Fitting a nanobody to YheE

The surface that the nanobody covers on YheE, a protein from Bacillaceae, is a helix together with neighbouring strands and loops. The structures and binding outcomes here all come from computation, and none has been measured.

The target sequence: MITHFQQKEIDRSIPDGKWSISFFHNKKRCTGYYHKNGDITWVNAPEDHEEDIKAIVHDLMLYHVYEDHDPNH

The starting nanobody, 126 residues long: QVQLVESGGGLVQAGGSLRLSCAASGRTSSIRIMGWFRQAQGKEREFVATIASYTKITYYTNSVKGRFTISRDDATNTVYLQMNSLKPEDTAIYYCAADTSYELISVSDESRYDYWGQGTQVTVSS

Computed backbone of the complex, before any changes:
């Protein structure tokens, strides 16, 4: 569905928290902003399967942002 | 709206294995993550493992990594915890928990889980 998911926290001083996100869907780069409440603001939205893509993005953000998958930490 | 029922607990010798099950019923399509917590006598409840319903991404507390495996059967809305190489310190009541939220709160924070089972006892003898 998507590949090469990347996220970067923009500014920790923002009360709501905000991350830039990027990934590929059907060989096209999709980009946007993820908010702490789960809202997504697209810059380059996926052309189709948006609801399934959102579900994947929510899971990836939840497990990558707060749950470090490093086995030592 | 969501009901969780654990099963599979029991008495086992150290080094042994058990598999816990948690069957979800009701409005199960709203579940974002499911997980296991445990509470030993006289201690606070602690996080064990979690699995995301859609992507199946997993996360484990450090003390169980390599020994426990969480999995999900979508057809039956059931989550399993395979516990291998059990130790006496694994003795606890194991609770299944489920959450329907999109908010970015740590999966190990029990306050995000709105639905809980009644628990199943696991006792590991030395």

Numbering runs sequentially along each chain and follows no antibody scheme. Every replacement is in the nanobody, whose binding loops are CDR1, CDR2 and CDR3. Each mutant is made from and compared with the working design, the best one up to that point.

Q: Tyr102 in CDR3 rests against the target's His58. Would the Tyr102Gly mutant be expected to bind less well than the working design?

A: Yes, less well, and the model cannot place it reliably. Glycine removes the ring and loosens the backbone, either of which could unsettle the loop.

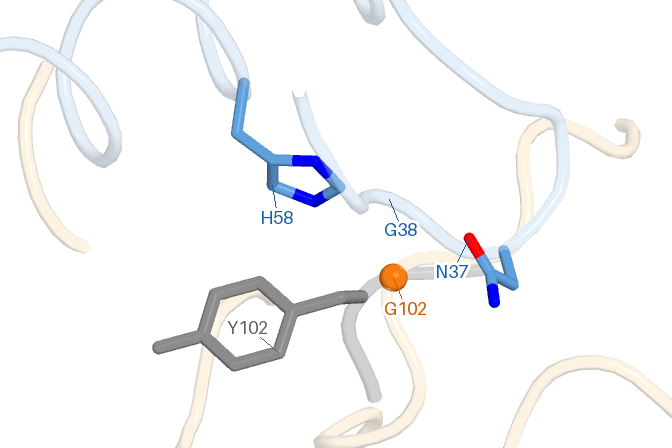
Tyr102Gly near Asn37, Gly38 and His58, with the old side chain gray, the new one orange and target residues blue. Each close-up shows one of several predicted models, with close polar atoms joined by dashes; the text goes by what most predictions agree on, which may be fewer bonds.

Q: Ile33 in CDR1 touches the target's Leu62 and Tyr63. In CDR3, Ser106 meets the target's Tyr66 and Val107 its Leu62 and Tyr63, and both hydrogen-bond to its Glu67. How does a mutant with Ile33Asn, Ser106Arg and Val107Pro rank against the working design?

A: The mutant is predicted to bind more strongly and becomes the working design. Asn33 only grazes the target's His58 and Leu62, while Arg106 and Pro107 lie against its Tyr66. The bonds to Glu67 disappear, as does one from the nanobody's Thr50 to the target's Tyr63. Arginine may suit this acidic region and proline may stiffen the loop, but no single replacement can take the credit.

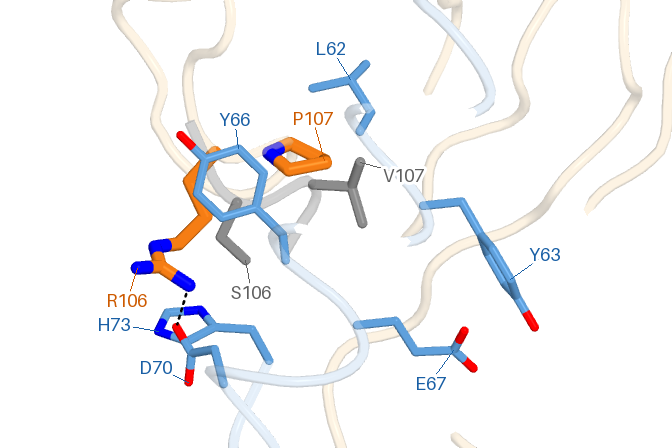
Val107Pro and Ser106Arg with the target's Leu62, Tyr63, Tyr66 and Glu67.

Q: Arg112 in CDR3 hydrogen-bonds to the target's His58 and touches its Leu62. Does Arg112Asn strengthen binding?

A: No, predicted binding stays about the same, so arginine remains. Asn112 makes no lasting contact, while the backbone of the nanobody's Tyr102 gains a bond to His58. The arginine's contacts seem dispensable.

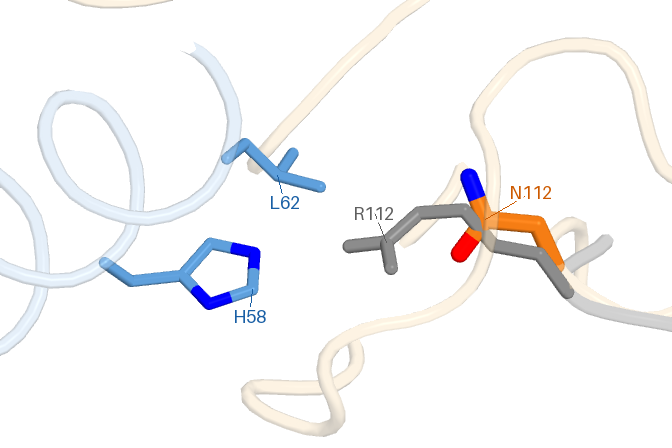
Arg112Asn beside the target's His58 and Leu62.

Q: Glu103 in CDR3 lies against the target's Asn37, and its backbone bonds to the target's His58. How would you characterise the outcome of Glu103Ala?

A: Predicted binding improves, and Ala103 joins the working design. It keeps the Asn37 contact, though not the backbone bond. No new contact explains the gain, but shedding a negative charge may help against an acidic target.

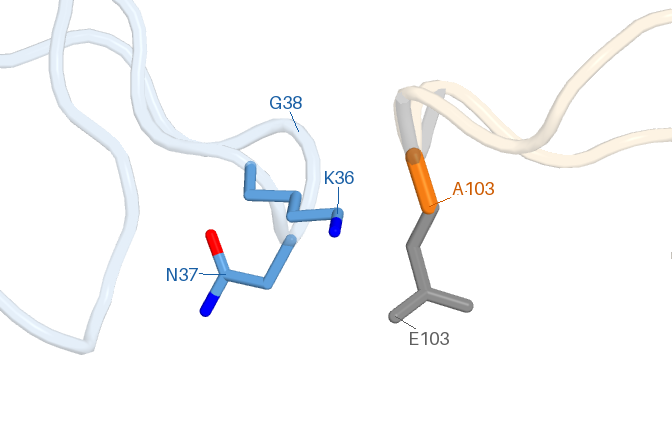
Glu103Ala beside the target's Lys36, Asn37 and Gly38.

Q: Ile105 in CDR3 just brushes the target's Leu62 and Tyr66. Would the Ile105Leu mutant bind less well than the working design?

A: Yes, the prediction is weaker. Leucine makes the same light contacts. Elsewhere, the nanobody's Tyr102 gains a backbone bond to the target's His58, and its Tyr54 leaves the target's Asp52. Isoleucine branches close to the backbone and may hold the loop's shape better.

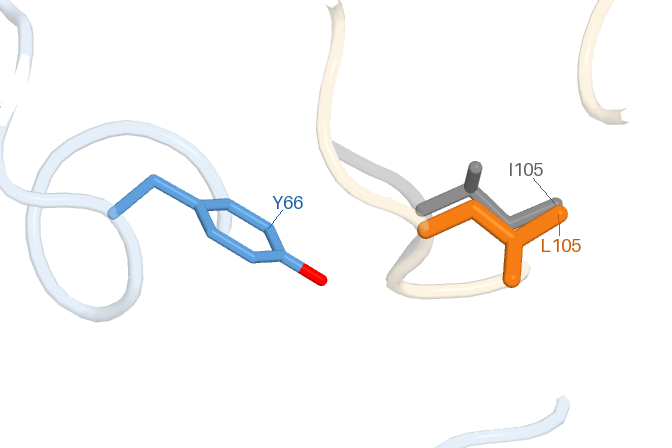
Ile105Leu near the target's Tyr66.

Q: In CDR3, Ser101 makes a backbone bond to the target's His58, Ile105 skims its Leu62 and Tyr66, and Ser108 grazes its Asp68. Which binds more strongly, the working design or a mutant with Ser101Phe, Ile105Met and Ser108Ile?

A: The working design, by a wide predicted margin. The mutant finds no dependable position on the target. Bulky hydrophobic groups in place of small serines could crowd the loop, though the three effects cannot be separated.

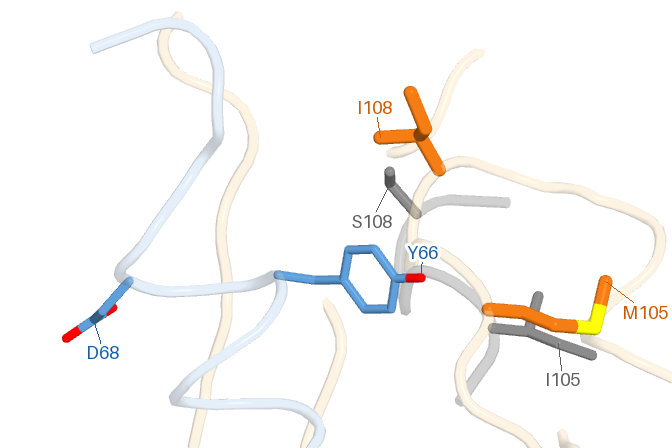
Ile105Met and Ser108Ile near the target's Tyr66 and Asp68.

Q: Tyr59 in CDR2 bonds to the backbone of the target's Tyr63 and touches its His69. Tyr102 now covers the target's Gly38, Lys54, Ala55 and His58, with a backbone bond to its Tyr34. Arg106 meets the target's Tyr66 and forms a salt bridge with its Asp68. Do Tyr59Arg, Tyr102Thr and Arg106Leu together strengthen binding?

A: No, computed binding becomes far weaker, with no trustworthy arrangement of the complex. Both aromatic rings and the charge pair go at once, and any of these losses could matter.

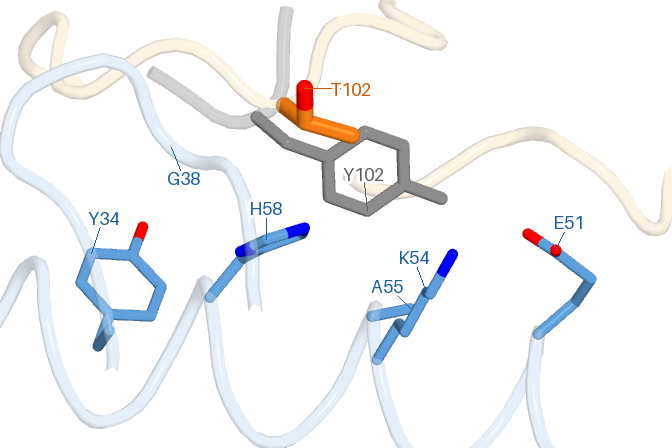
Tyr102Thr among the target's Tyr34, Gly38, Lys54, Ala55 and His58.

Q: Leu104 in CDR3 nestles among the target's Trp19, Tyr34, Lys36, Met61 and Leu62, and its backbone bonds to the target's Lys36 and Tyr66. What is the outcome of Leu104Gly?

A: Predicted binding is severely impaired, and the mutant cannot be placed with confidence. Leucine probably serves as an anchor in this largely hydrophobic pocket, which glycine would leave empty.

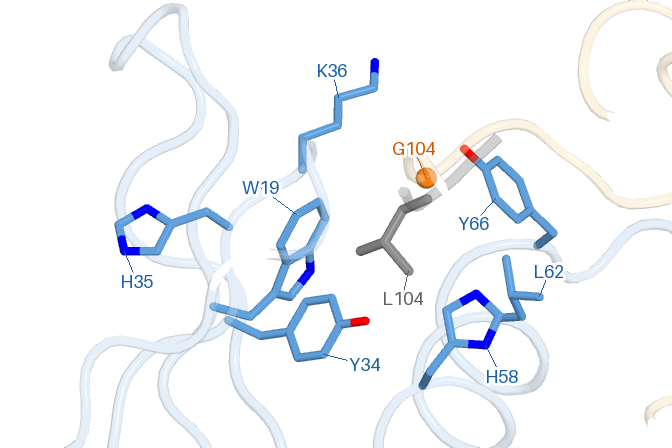
Leu104Gly laid onto the earlier design's pose, with the target's Trp19, Tyr34, Lys36, Leu62 and Tyr66.

Q: Arg32 in CDR1 leans on the target's His58. Would the Arg32Glu mutant bind less well than the working design?

A: Yes, far less well by prediction, and its position is uncertain. In the starting design this arginine forms a salt bridge with the target's Asp59, so a glutamate probably brings negative charge close to a carboxylate that repels it.

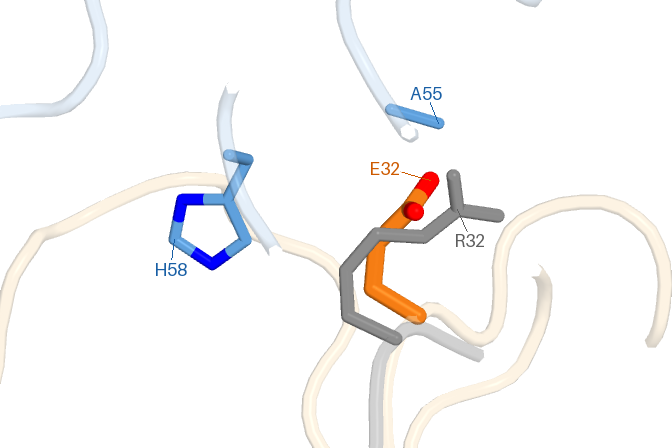
Arg32Glu near the target's Ala55 and His58.

Q: Arg32 touches the target's His58. Thr55 in CDR2 meets the target's Ile56 and bonds to its Asp59 through side chain and backbone, while Tyr59 reaches its Tyr63 and His69. Where does a mutant with Arg32Asn, Thr55His and Tyr59Thr rank?

A: The working design is predicted to bind more strongly. Asn32 still touches His58. His55 adds contact with the target's Leu60 but loses the side-chain bond to Asp59, and Thr59 falls out of regular contact. The nanobody's Tyr54 and Tyr102 gain backbone bonds to Asp59 and His58 respectively, while Tyr54 leaves the target's Asp52. The lost charge, side-chain bond or ring could each contribute.

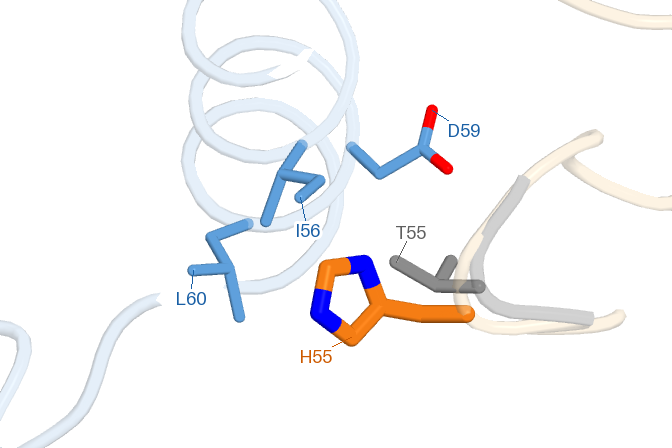
Thr55His with the target's Ile56, Asp59 and Leu60.

Q: Ile105 lies at the fringe of the target's Leu62 and Tyr66. Does Ile105Phe strengthen binding?

A: No, modelled binding weakens. The larger ring still only brushes those residues, so contacts do not explain the drop. As with leucine, the loop may miss isoleucine's particular shape.

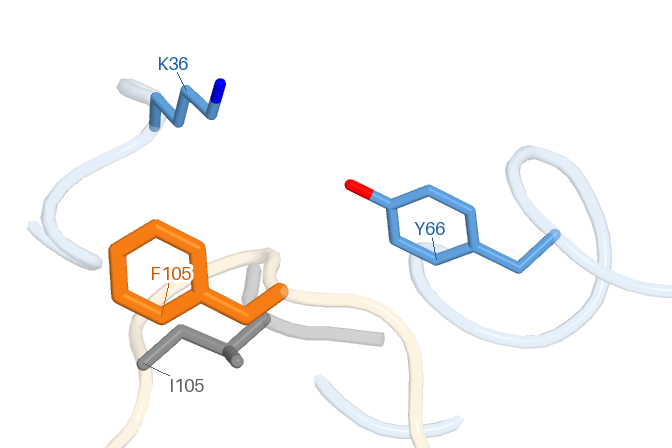
Ile105Phe near the target's Lys36 and Tyr66.

Q: Thr55 bonds to the target's Asp59, Tyr102 spans its Gly38, Lys54, Ala55 and His58, and Arg112 meets its His58 and Leu62. How would you describe the outcome of Thr55Pro, Tyr102Leu and Arg112Phe together?

A: Predicted binding is greatly impaired, and no convincing complex emerges. Proline lacks both the hydroxyl and the backbone hydrogen that threonine can offer Asp59, and leucine lacks tyrosine's flat ring. How the cost divides among the three is unknown.

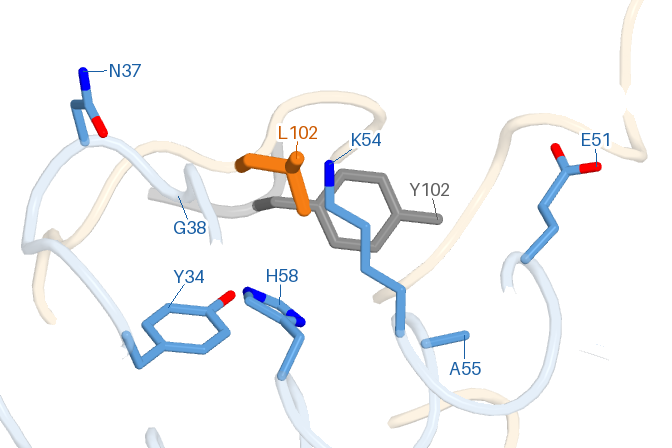
Tyr102Leu laid onto the earlier design's pose, with the target's Tyr34, Gly38, Lys54, Ala55 and His58.

Q: Tyr102 lies along the target's helix, with its backbone bonded to the target's Tyr34. Would Tyr102Pro alone bind less well than the working design?

A: Yes, it is expected to bind far less well, and the model cannot settle on a position. Proline cannot cover the same surface, and it also restricts the backbone.

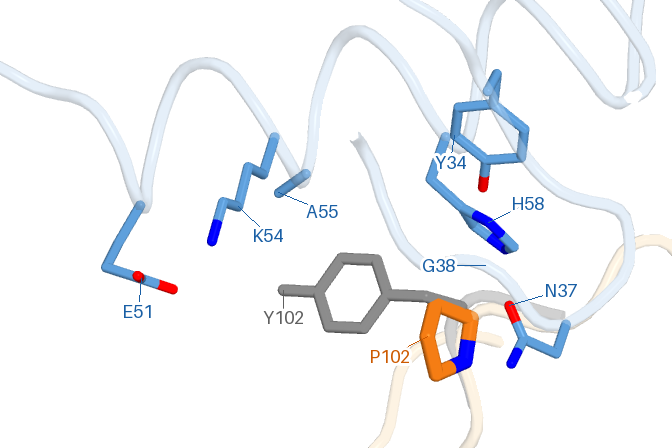
Tyr102Pro among the target's Tyr34, Gly38, Lys54, Ala55 and His58.

Q: Tyr102 bridges the target's Gly38 and the helix at Lys54, Ala55 and His58. How does Tyr102Thr alone rank against the working design?

A: The working design is far stronger in the prediction. Thr102 only skims the target's Tyr34, Asn37, Gly38 and His58. The nanobody's Asn33 and Thr50 pick up the target's Tyr63, but its Tyr59, Pro107 and Arg112 lose interactions. With glycine, proline and threonine all faring worse, the likely common cause is the missing ring.

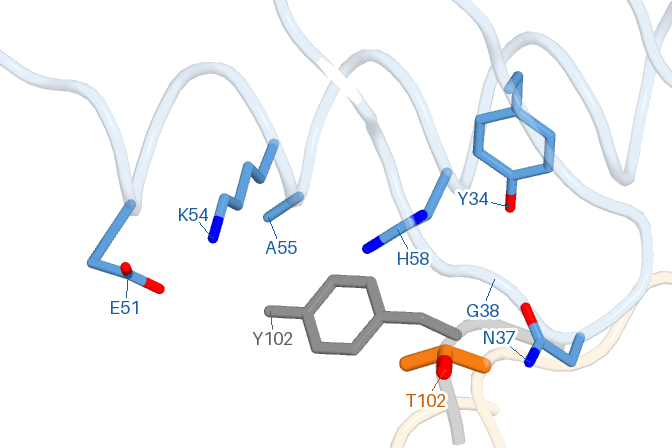
Tyr102Thr with the target's Tyr34, Asn37, Gly38 and His58.

Q: Arg112 bonds to the target's His58 and rests against its Leu62. Does Arg112Lys strengthen binding?

A: Yes, predicted binding strengthens, and Lys112 enters the working design. It touches both residues only lightly, and the nanobody's Pro107 loses contact with Leu62, so contacts do not account for the gain. Like the asparagine result, this suggests that arginine's bond to His58 matters little.

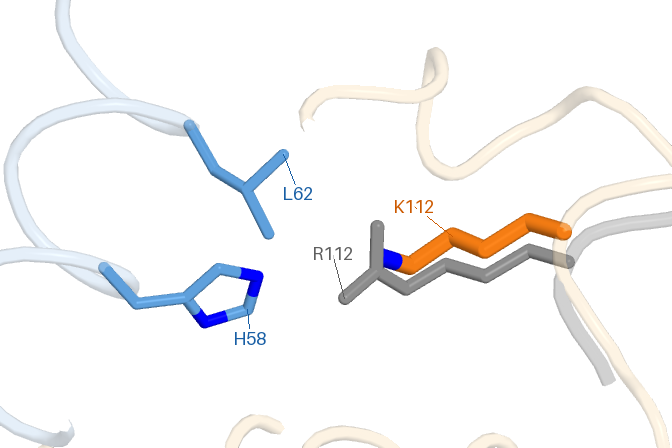
Arg112Lys beside the target's His58 and Leu62.

Q: Ala52 in CDR2 hardly reaches the target's Asp59. What is the outcome of Ala52Leu?

A: Computed binding improves, and Leu52 is carried forward. It settles against the target's Asp59 and Leu62, probably filling space that alanine leaves open. The nanobody's Tyr54, Tyr102 and Ala103 gain hydrogen bonds to the target's Asp59, Glu51 and His58 respectively, while its Tyr59 loses the bond to the backbone of the target's Tyr63.

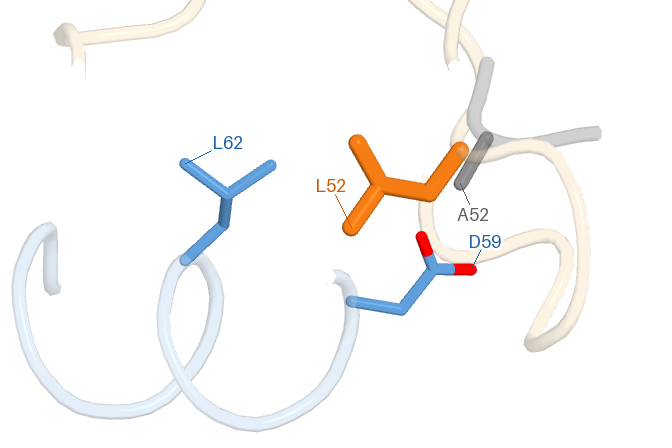
Ala52Leu with the target's Asp59 and Leu62.

Q: Tyr54 in CDR2 covers the target's Ala55 and Ile56, with a backbone bond to its Asp59. Tyr102 lies along the helix and bonds to the target's Glu51 and Tyr34, and Arg106 pairs with its Asp68. Would a mutant with Tyr54Gly, Tyr102Pro and Arg106Tyr bind less well than the working design?

A: Yes, far less well in the prediction, with no reliable placement. Tyr102Pro is very damaging alone in an earlier design and may suffice here, so little can be learned about the other two.

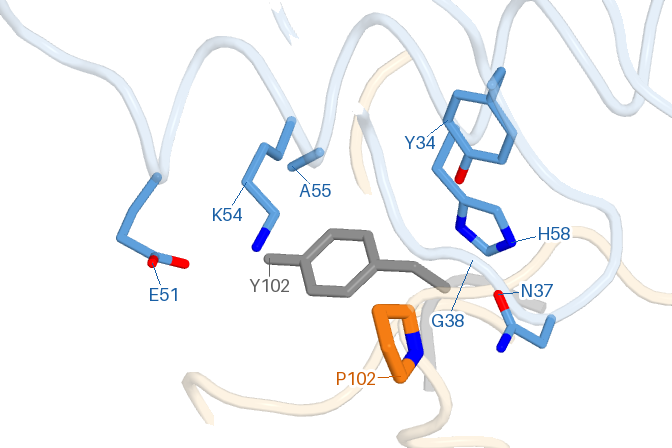
Tyr102Pro laid onto the earlier design's pose, with the target's Tyr34, Gly38, Glu51, Lys54, Ala55 and His58.

The best design overall carries Ile33Asn, Ala52Leu, Glu103Ala, Ser106Arg, Val107Pro and Arg112Lys. It is predicted to bind far better than the starting nanobody, with moderate confidence in the modelled interface.

Its sequence: QVQLVESGGGLVQAGGSLRLSCAASGRTSSIRNMGWFRQAQGKEREFVATILSYTKITYYTNSVKGRFTISRDDATNTVYLQMNSLKPEDTAIYYCAADTSYALIRPSDESKYDYWGQGTQVTVSS

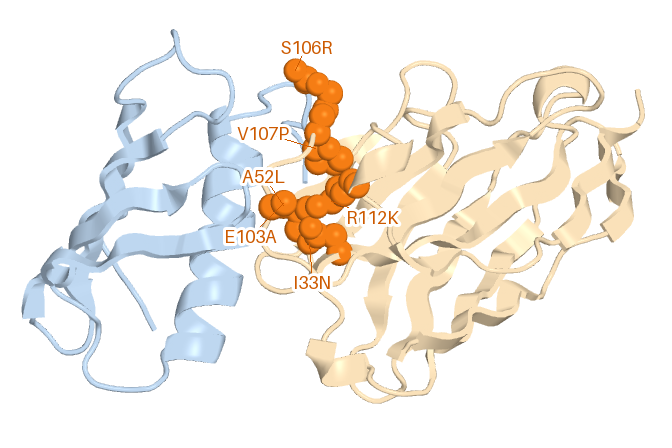
The whole final complex, with the target pale blue, the nanobody pale orange and side chains that differ from the start as orange spheres.

What the predictions favor against YheE is, above all, a pair of CDR3 anchors. Tyr102 lays an aromatic ring along the target's helix and bonds to its Glu51, and Leu104 fills the pocket formed by the target's Trp19, Tyr34, Met61 and Leu62. Around them, the nanobody does better with a small neutral residue at 103, isoleucine at 105 and lysine at 112. Leucine at its position 52 adds hydrophobic contact with the helix.

The target's acidic residues appear to want positive or hydrogen-bonding partners: the nanobody's Arg32, Asn33 and Thr55 around Asp59, and its Arg106 at Asp68. Support for Asn33, Thr55, Arg106 and Pro107 comes only from contacts and combined replacements, so it is less firm. The predictions argue against glutamate at nanobody positions 32 and 103, leucine or phenylalanine at 105, and cutting down either anchor.